Biochemist: This site mixes greasy side chains with amides, charges and bare backbone, so a binder has to cover the nonpolar surface without leaving polar groups stranded. The target is a bacterial putative zinc ribbon domain-containing protein, and the binder is a nanobody, numbered sequentially rather than by an antibody scheme.

Target: MKTCIACGMPMKAAEDFPGGDQSKDYCVYCAREDGTMQSYPEKLEGMTEFLVRTQGLDHGAAHETAVRLMSKLPAWKDMRTNA

Starting nanobody: EVQLVESGGGLVQPGGSLRLSCAASGRTSSIAVLAWYRQAPGKGRELVAGITFLDIISYADSVKGRFTISRDNAKNTLYLQMNSLRPEDTAVYYCVAIVPVSIGGRPGTYDYKFYWGQGTLVTVSS

Structural biologist: Every structure and every gain or loss in binding here is computed, and none has been checked by experiment.

Biochemist: Each swap is made in the nanobody and judged against the current lead, initially the starting design. Suppose I claim that A32->M, in CDR1, makes a better binder. Do you agree?

Structural biologist: I disagree; it is predicted to be about equal. Methionine keeps alanine's contact with target F50 and also reaches target M9, but CDR3 loses its contacts with target V28 and E33. The changes may cancel, and alanine stays.

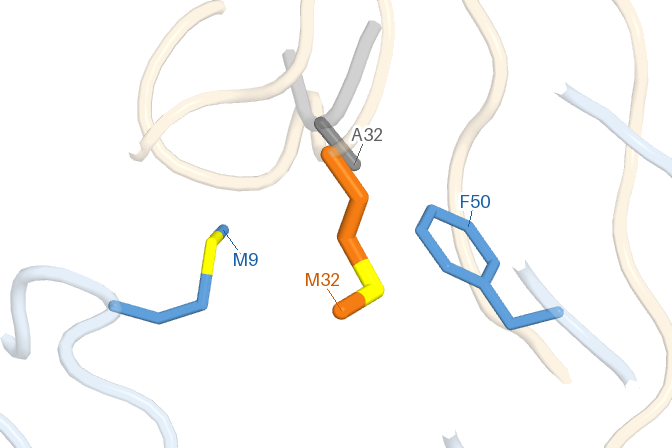
A32->M beside target M9 and F50, with the old side chain gray, the new one orange and target residues blue. Only one of the repeated predictions is pictured each time, with dashes for its possible hydrogen bonds; some don't hold up in repeat predictions, and the text doesn't count them.

Biochemist: Is the effect of Y110->W, in CDR3, positive, negative or null?

Structural biologist: Null, by prediction. Tyrosine rests against target Y29, whereas tryptophan gives that up and hydrogen-bonds through its backbone to target R53. Binder F53 gains target F50, while other contacts go, including the salt bridge to target E33. The swap is not kept.

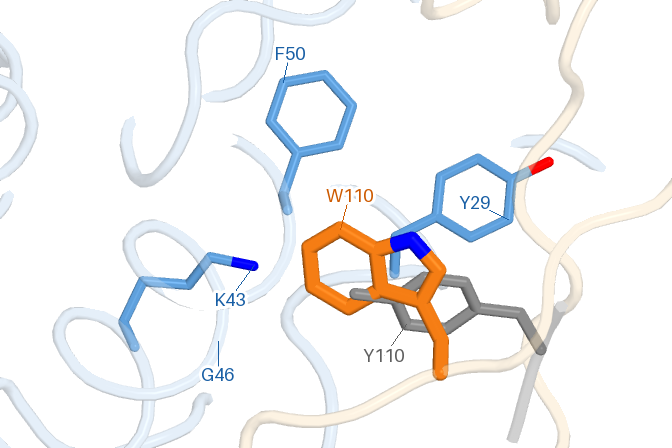
Y110->W with target Y29, K43, G46 and F50.

Biochemist: Is the G50->L variant, in CDR2, a poorer binder?

Structural biologist: Yes, it is predicted to be far poorer. Glycine only grazes target Q55, and the leucine variant has no reliable pose to inspect. My inference is that there is little room for a side chain here.

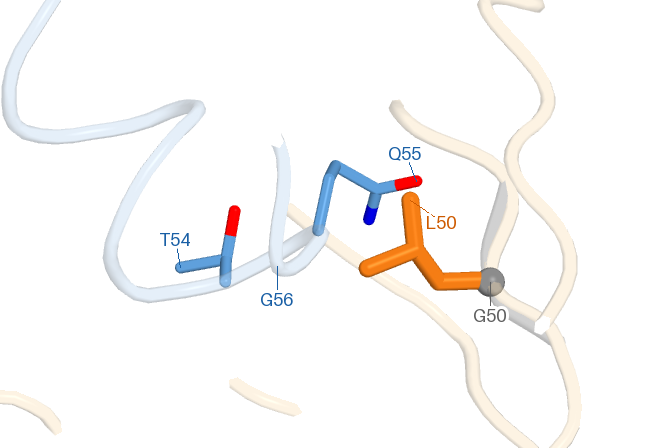
G50->L laid onto the earlier design's pose, with target T54, Q55 and G56.

Biochemist: Does I98->Y, in CDR3, give a stronger binder?

Structural biologist: No, it is expected to be weaker. Isoleucine sits against target T54. A large ring may not suit that spot, but the variant cannot be placed with confidence, so its contacts offer no explanation.

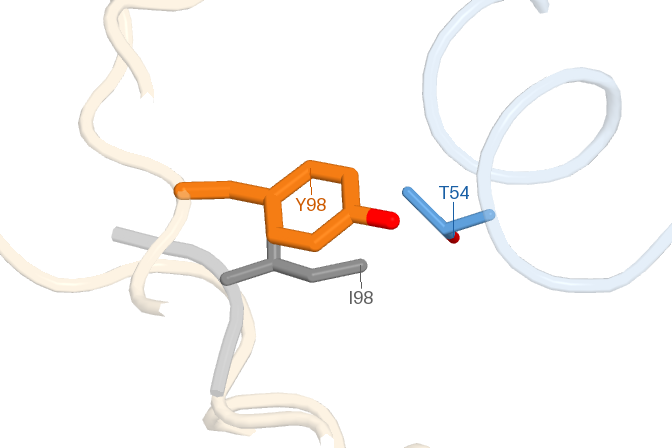
I98->Y beside target T54.

Biochemist: This round combines I56->V and S58->T in CDR2 with Y110->V in CDR3. Together they would impair recognition. True?

Structural biologist: Not true; predicted recognition improves greatly, and this becomes the current lead. Binder V56 keeps target L69 and adds target T65. Binder T58 still nestles against target Q55 and hydrogen-bonds to it, though serine's bond to that residue's backbone is gone. Binder V110 holds target Y29 with a smaller side chain, and binder F53 gains target F50. Compact, beta-branched residues may fit these surfaces well, but no single swap can take the credit.

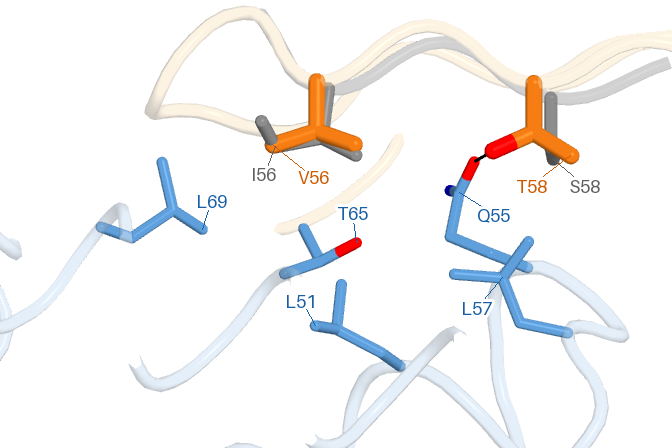
I56->V and S58->T with target L51, Q55, L57, T65 and L69.

Biochemist: What is the expected outcome of F53->Y, in CDR2?

Structural biologist: Likely improved, and it is carried forward. The ring still covers target C7, G8, M9 and F50, and tyrosine adds a hydrogen bond to the backbone of that cysteine. Its hydroxyl plausibly satisfies a polar group at the edge of a nonpolar patch without sacrificing packing.

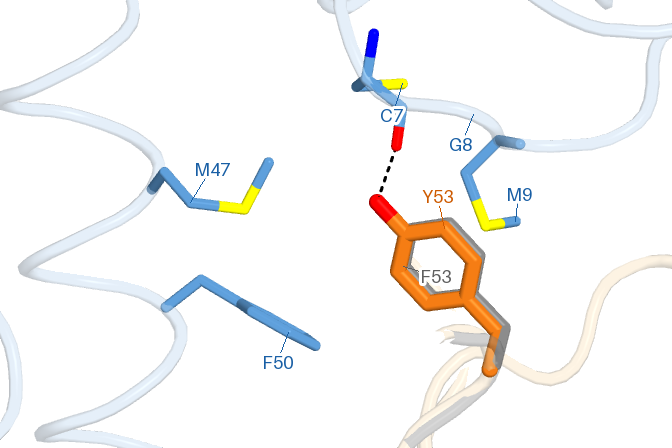
F53->Y with target C7, G8, M9, M47 and F50.

Biochemist: Say I claim that S30->L, in CDR1, beats the current lead. Agree or disagree?

Structural biologist: Disagree; it is predicted to bind worse. Serine just brushes target M9, and leucine only skims target M9 and P10, while binder S29 loses target K12. The extra nonpolar surface probably finds nowhere to bury itself.

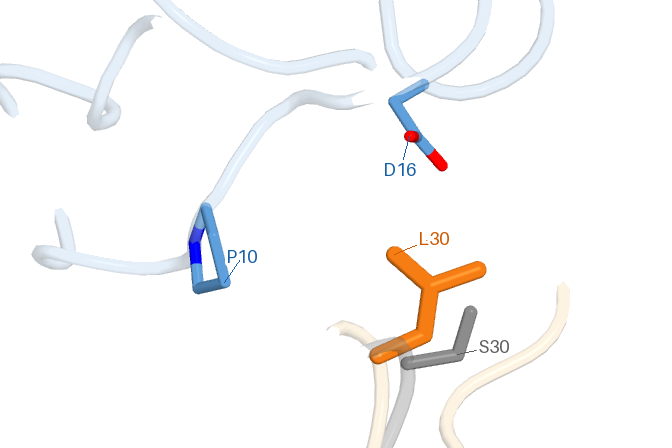
S30->L with target P10 and D16.

Biochemist: Is R106->Y, in CDR3, positive, negative or null for affinity?

Structural biologist: Negative, as modelled. Tyrosine leans on target E33 but cannot replace arginine's salt bridge to it. Binder P107 and G108 also let go of target V28, and binder P100 of target M9. A new salt bridge from binder R27 to target D16 apparently does not compensate. The arginine's charge may help hold CDR3 in place.

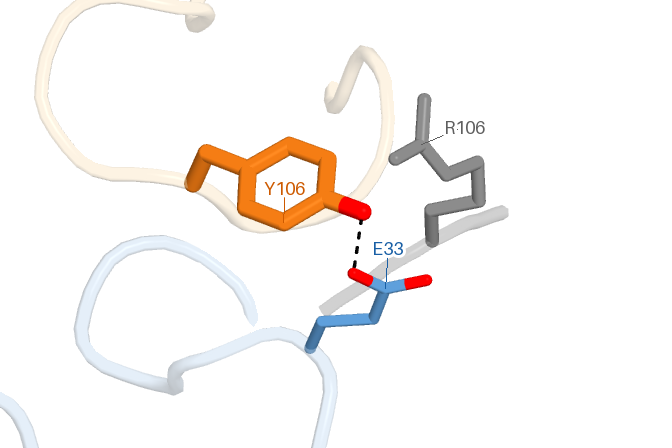
R106->Y beside target E33, with the old binder laid onto the new pose.

Biochemist: Do T58->F, I98->M and V110->I together make a poorer binder?

Structural biologist: Yes, a far poorer one by prediction. In the current lead these positions meet target Q55, T54 and Y29 respectively, but the variant has no trustworthy pose. Phenylalanine lacks threonine's hydrogen-bonding hydroxyl, which may matter, though the blame cannot be divided among the swaps.

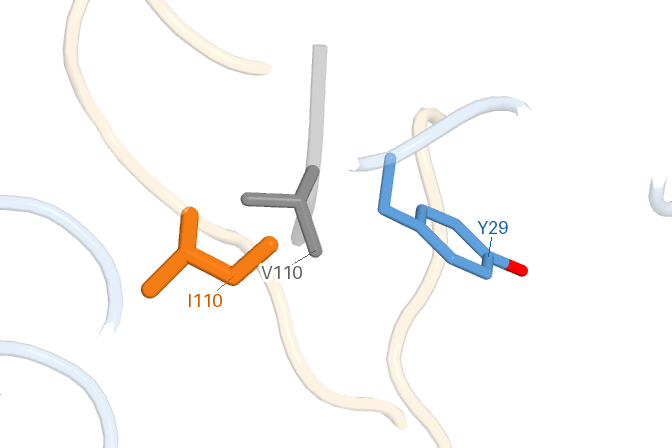
V110->I beside target Y29, with the variant laid onto the earlier design's pose.

Biochemist: Is the L54->N variant, in CDR2, a stronger binder?

Structural biologist: No, its computed binding is weaker. Leucine lies against target L69, whereas asparagine hardly reaches target C7, M47 and L69. Packing elsewhere against target M9, Q55 and T65 also slips, although binder R27 gains contacts. A polar amide seems a poor match for these nonpolar neighbours.

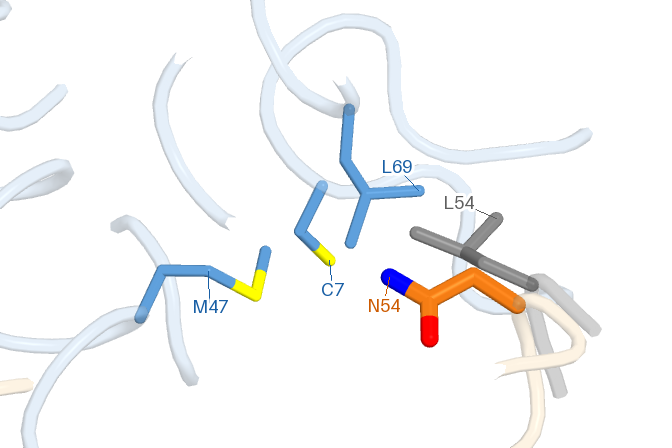
L54->N with target C7, M47 and L69.

Biochemist: I57->L, also in CDR2, would impair recognition. True?

Structural biologist: Not true; predicted recognition holds steady. Either isomer makes only glancing contact with target Q55, which may be why the branching matters little. Binder S29 loses target K12 at no evident cost, and isoleucine stays.

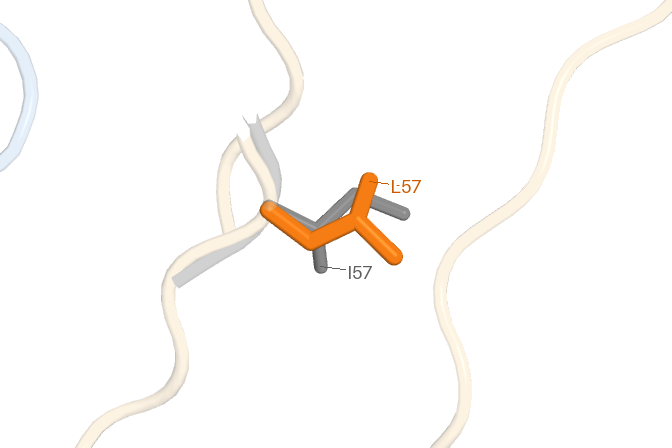
I57->L, with no target residue close enough to be drawn.

Biochemist: What should we expect from G50->N relative to the current lead?

Structural biologist: Likely impaired binding. Where glycine scarcely meets the target, asparagine hydrogen-bonds to target Q55 and the backbone of target T54. Yet binder L47, in the framework, loses target Q55, binder I98 loses target T54, and binder V56 shifts from target T65 to Q55. Taken with the leucine result, this suggests that a side chain here disturbs the surrounding fit, even when it makes bonds of its own.

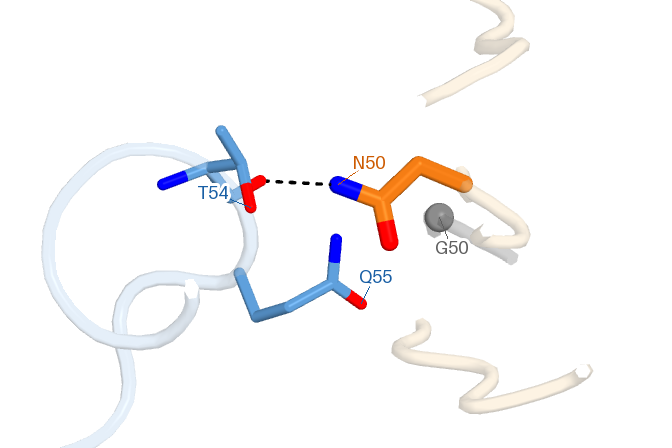
G50->N with target T54 and Q55.

Biochemist: My claim for this round is that Y112->L, in CDR3, binds better. Agreed?

Structural biologist: No; it is predicted to bind worse. Leucine keeps tyrosine's contact with target F50 and also meets target R53, but the loop trades its links to target V28 and E33 for ones to target E42 and R53. The aromatic ring may seat the loop better. Those same links disappear with A32->M at no net cost, however, so their loss is an incomplete explanation.

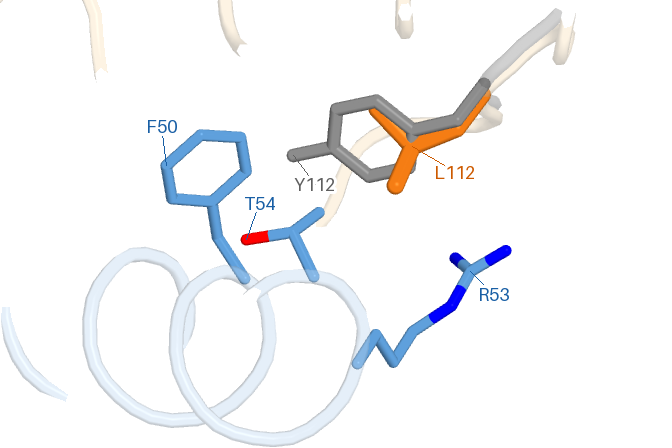
Y112->L with target F50, R53 and T54.

Biochemist: And F114->Y, further along CDR3: positive, negative or null?

Structural biologist: Positive in the prediction, so it joins the current lead. Phenylalanine grazes target R53, and tyrosine grazes both that and target T54, while binder S29 loses target K12. A hydroxyl may suit this polar rim, but such light contacts do not explain the gain.

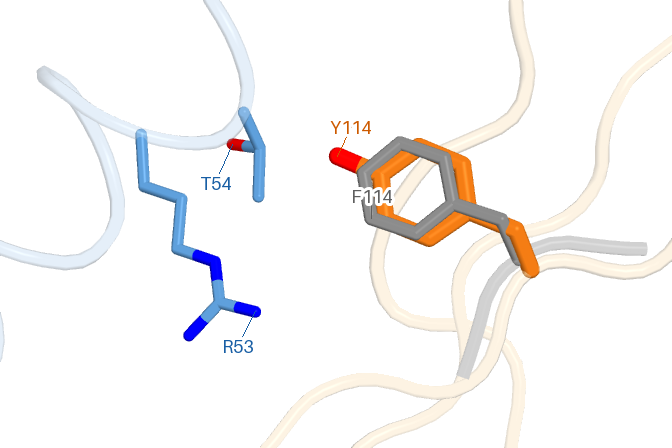
F114->Y with target R53 and T54.

Biochemist: Take T52->N in CDR2 with V101->T and T109->G in CDR3. Is that a poorer binder?

Structural biologist: No, it is modelled as equivalent, and the current lead stands. Binder N52 keeps threonine's contacts with target F50 and Q55 and adds a hydrogen bond to the glutamine, while binder T58 moves its bond to that glutamine's backbone. Binder position 101 still brushes target Y29, and position 109 loses its faint contact there. The interactions seem redistributed with no net benefit.

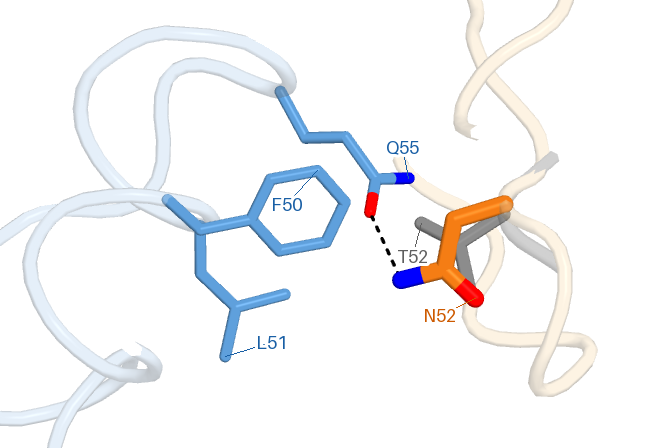
T52->N with target F50, L51 and Q55.

Biochemist: Does L54->W make a stronger binder?

Structural biologist: No, it is predicted to be far weaker. Tryptophan keeps target L69, adds target M47 and F50, and hydrogen-bonds to the backbone of target C7. Meanwhile binder Y53 loses target F50, and binder V56 loses target L51. The bulky ring may win its contacts by crowding neighbours that already fit well.

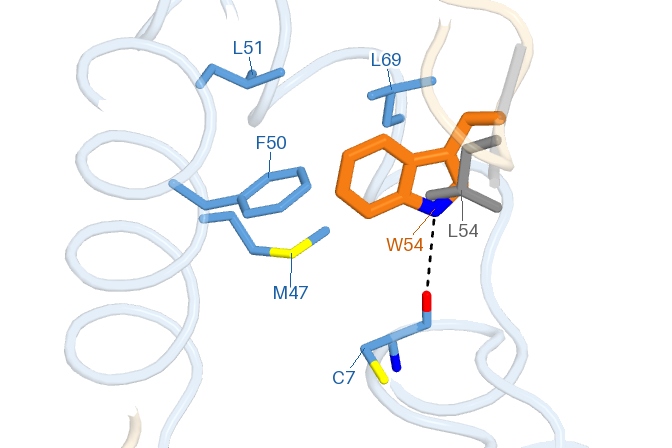
L54->W with target C7, M47, F50, L51 and L69.

Biochemist: V101->T on its own would impair recognition. True?

Structural biologist: Not true; recognition is expected to stay level. The two side chains have similar shapes, and both merely skim target Y29, so the hydroxyl probably has little to do. Binder V56 loses target L51, and the swap is not kept.

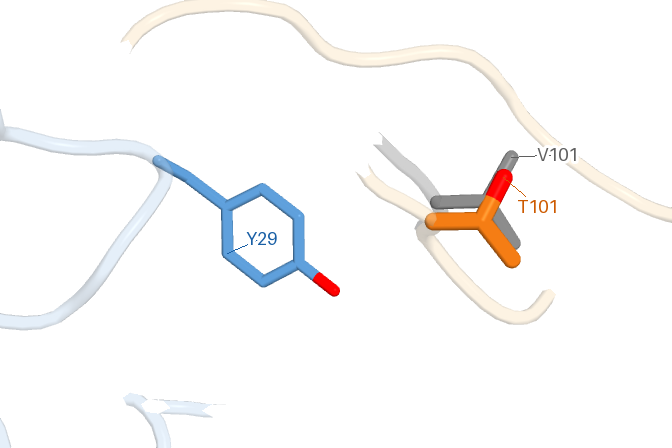
V101->T beside target Y29.

Biochemist: What is the expected outcome of L54->G and I57->Y in CDR2, together with P100->A in CDR3?

Structural biologist: Likely impaired, by a wide margin. Binder G54 all but loses target L69, and binder Y57 has no lasting contact where isoleucine brushes target Q55. Binder A100 keeps proline's packing and backbone hydrogen bond with target Y29 but loses target M9. Reduced nonpolar contact is a plausible cause, though this round isolates none of the swaps.

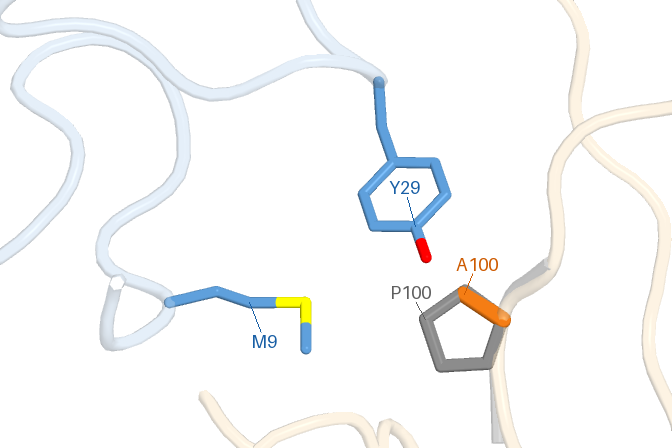
P100->A with target M9 and Y29.

Biochemist: Which design ranks best overall?

Structural biologist: The one carrying F53->Y, I56->V, S58->T, Y110->V and F114->Y. It is predicted to bind far better than the start, and its interface is modelled with confidence.

Its sequence: EVQLVESGGGLVQPGGSLRLSCAASGRTSSIAVLAWYRQAPGKGRELVAGITYLDVITYADSVKGRFTISRDNAKNTLYLQMNSLRPEDTAVYYCVAIVPVSIGGRPGTVDYKYYWGQGTLVTVSS

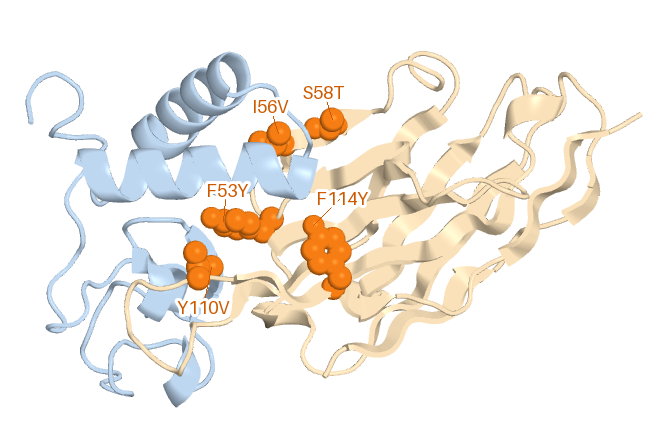
The whole final complex, with the target pale blue, the binder pale orange and side chains that differ from the start as orange spheres.

Biochemist: So what does this target want from a binder?

Structural biologist: The predictions favor a closely fitted nonpolar centre. Binder A32, V33, T52, Y53 and Y112 surround target F50, with tyrosine preferred to leucine at 112, and to phenylalanine at 53, where it also bonds to the target's backbone. Binder L54 and V56 cover target L69 with moderately sized aliphatic side chains, and binder I98 does the same for target T54. Binder P100 and V110 meet target Y29, and binder T58 hydrogen-bonds to target Q55, though the compact residues at binder positions 56, 58 and 110 are supported only as a set.

Around that centre they favor complementary charges: binder R106 with target E33, binder D111 with target R53, and binder R27 with target E15 and D16, of which only the first pair is probed by a swap. Binder G108 adds backbone bonds to target V28 and A31, and tyrosine is preferred at binder position 114.

They disfavor giving up the binder's glycine at 50, or placing a polar or very bulky residue at 54, tyrosine at 98 or 106, or leucine at 30. Conservative swaps at 57 and 101 change little. Extra contacts at one position are no guarantee of better predicted binding, particularly when its neighbours lose theirs.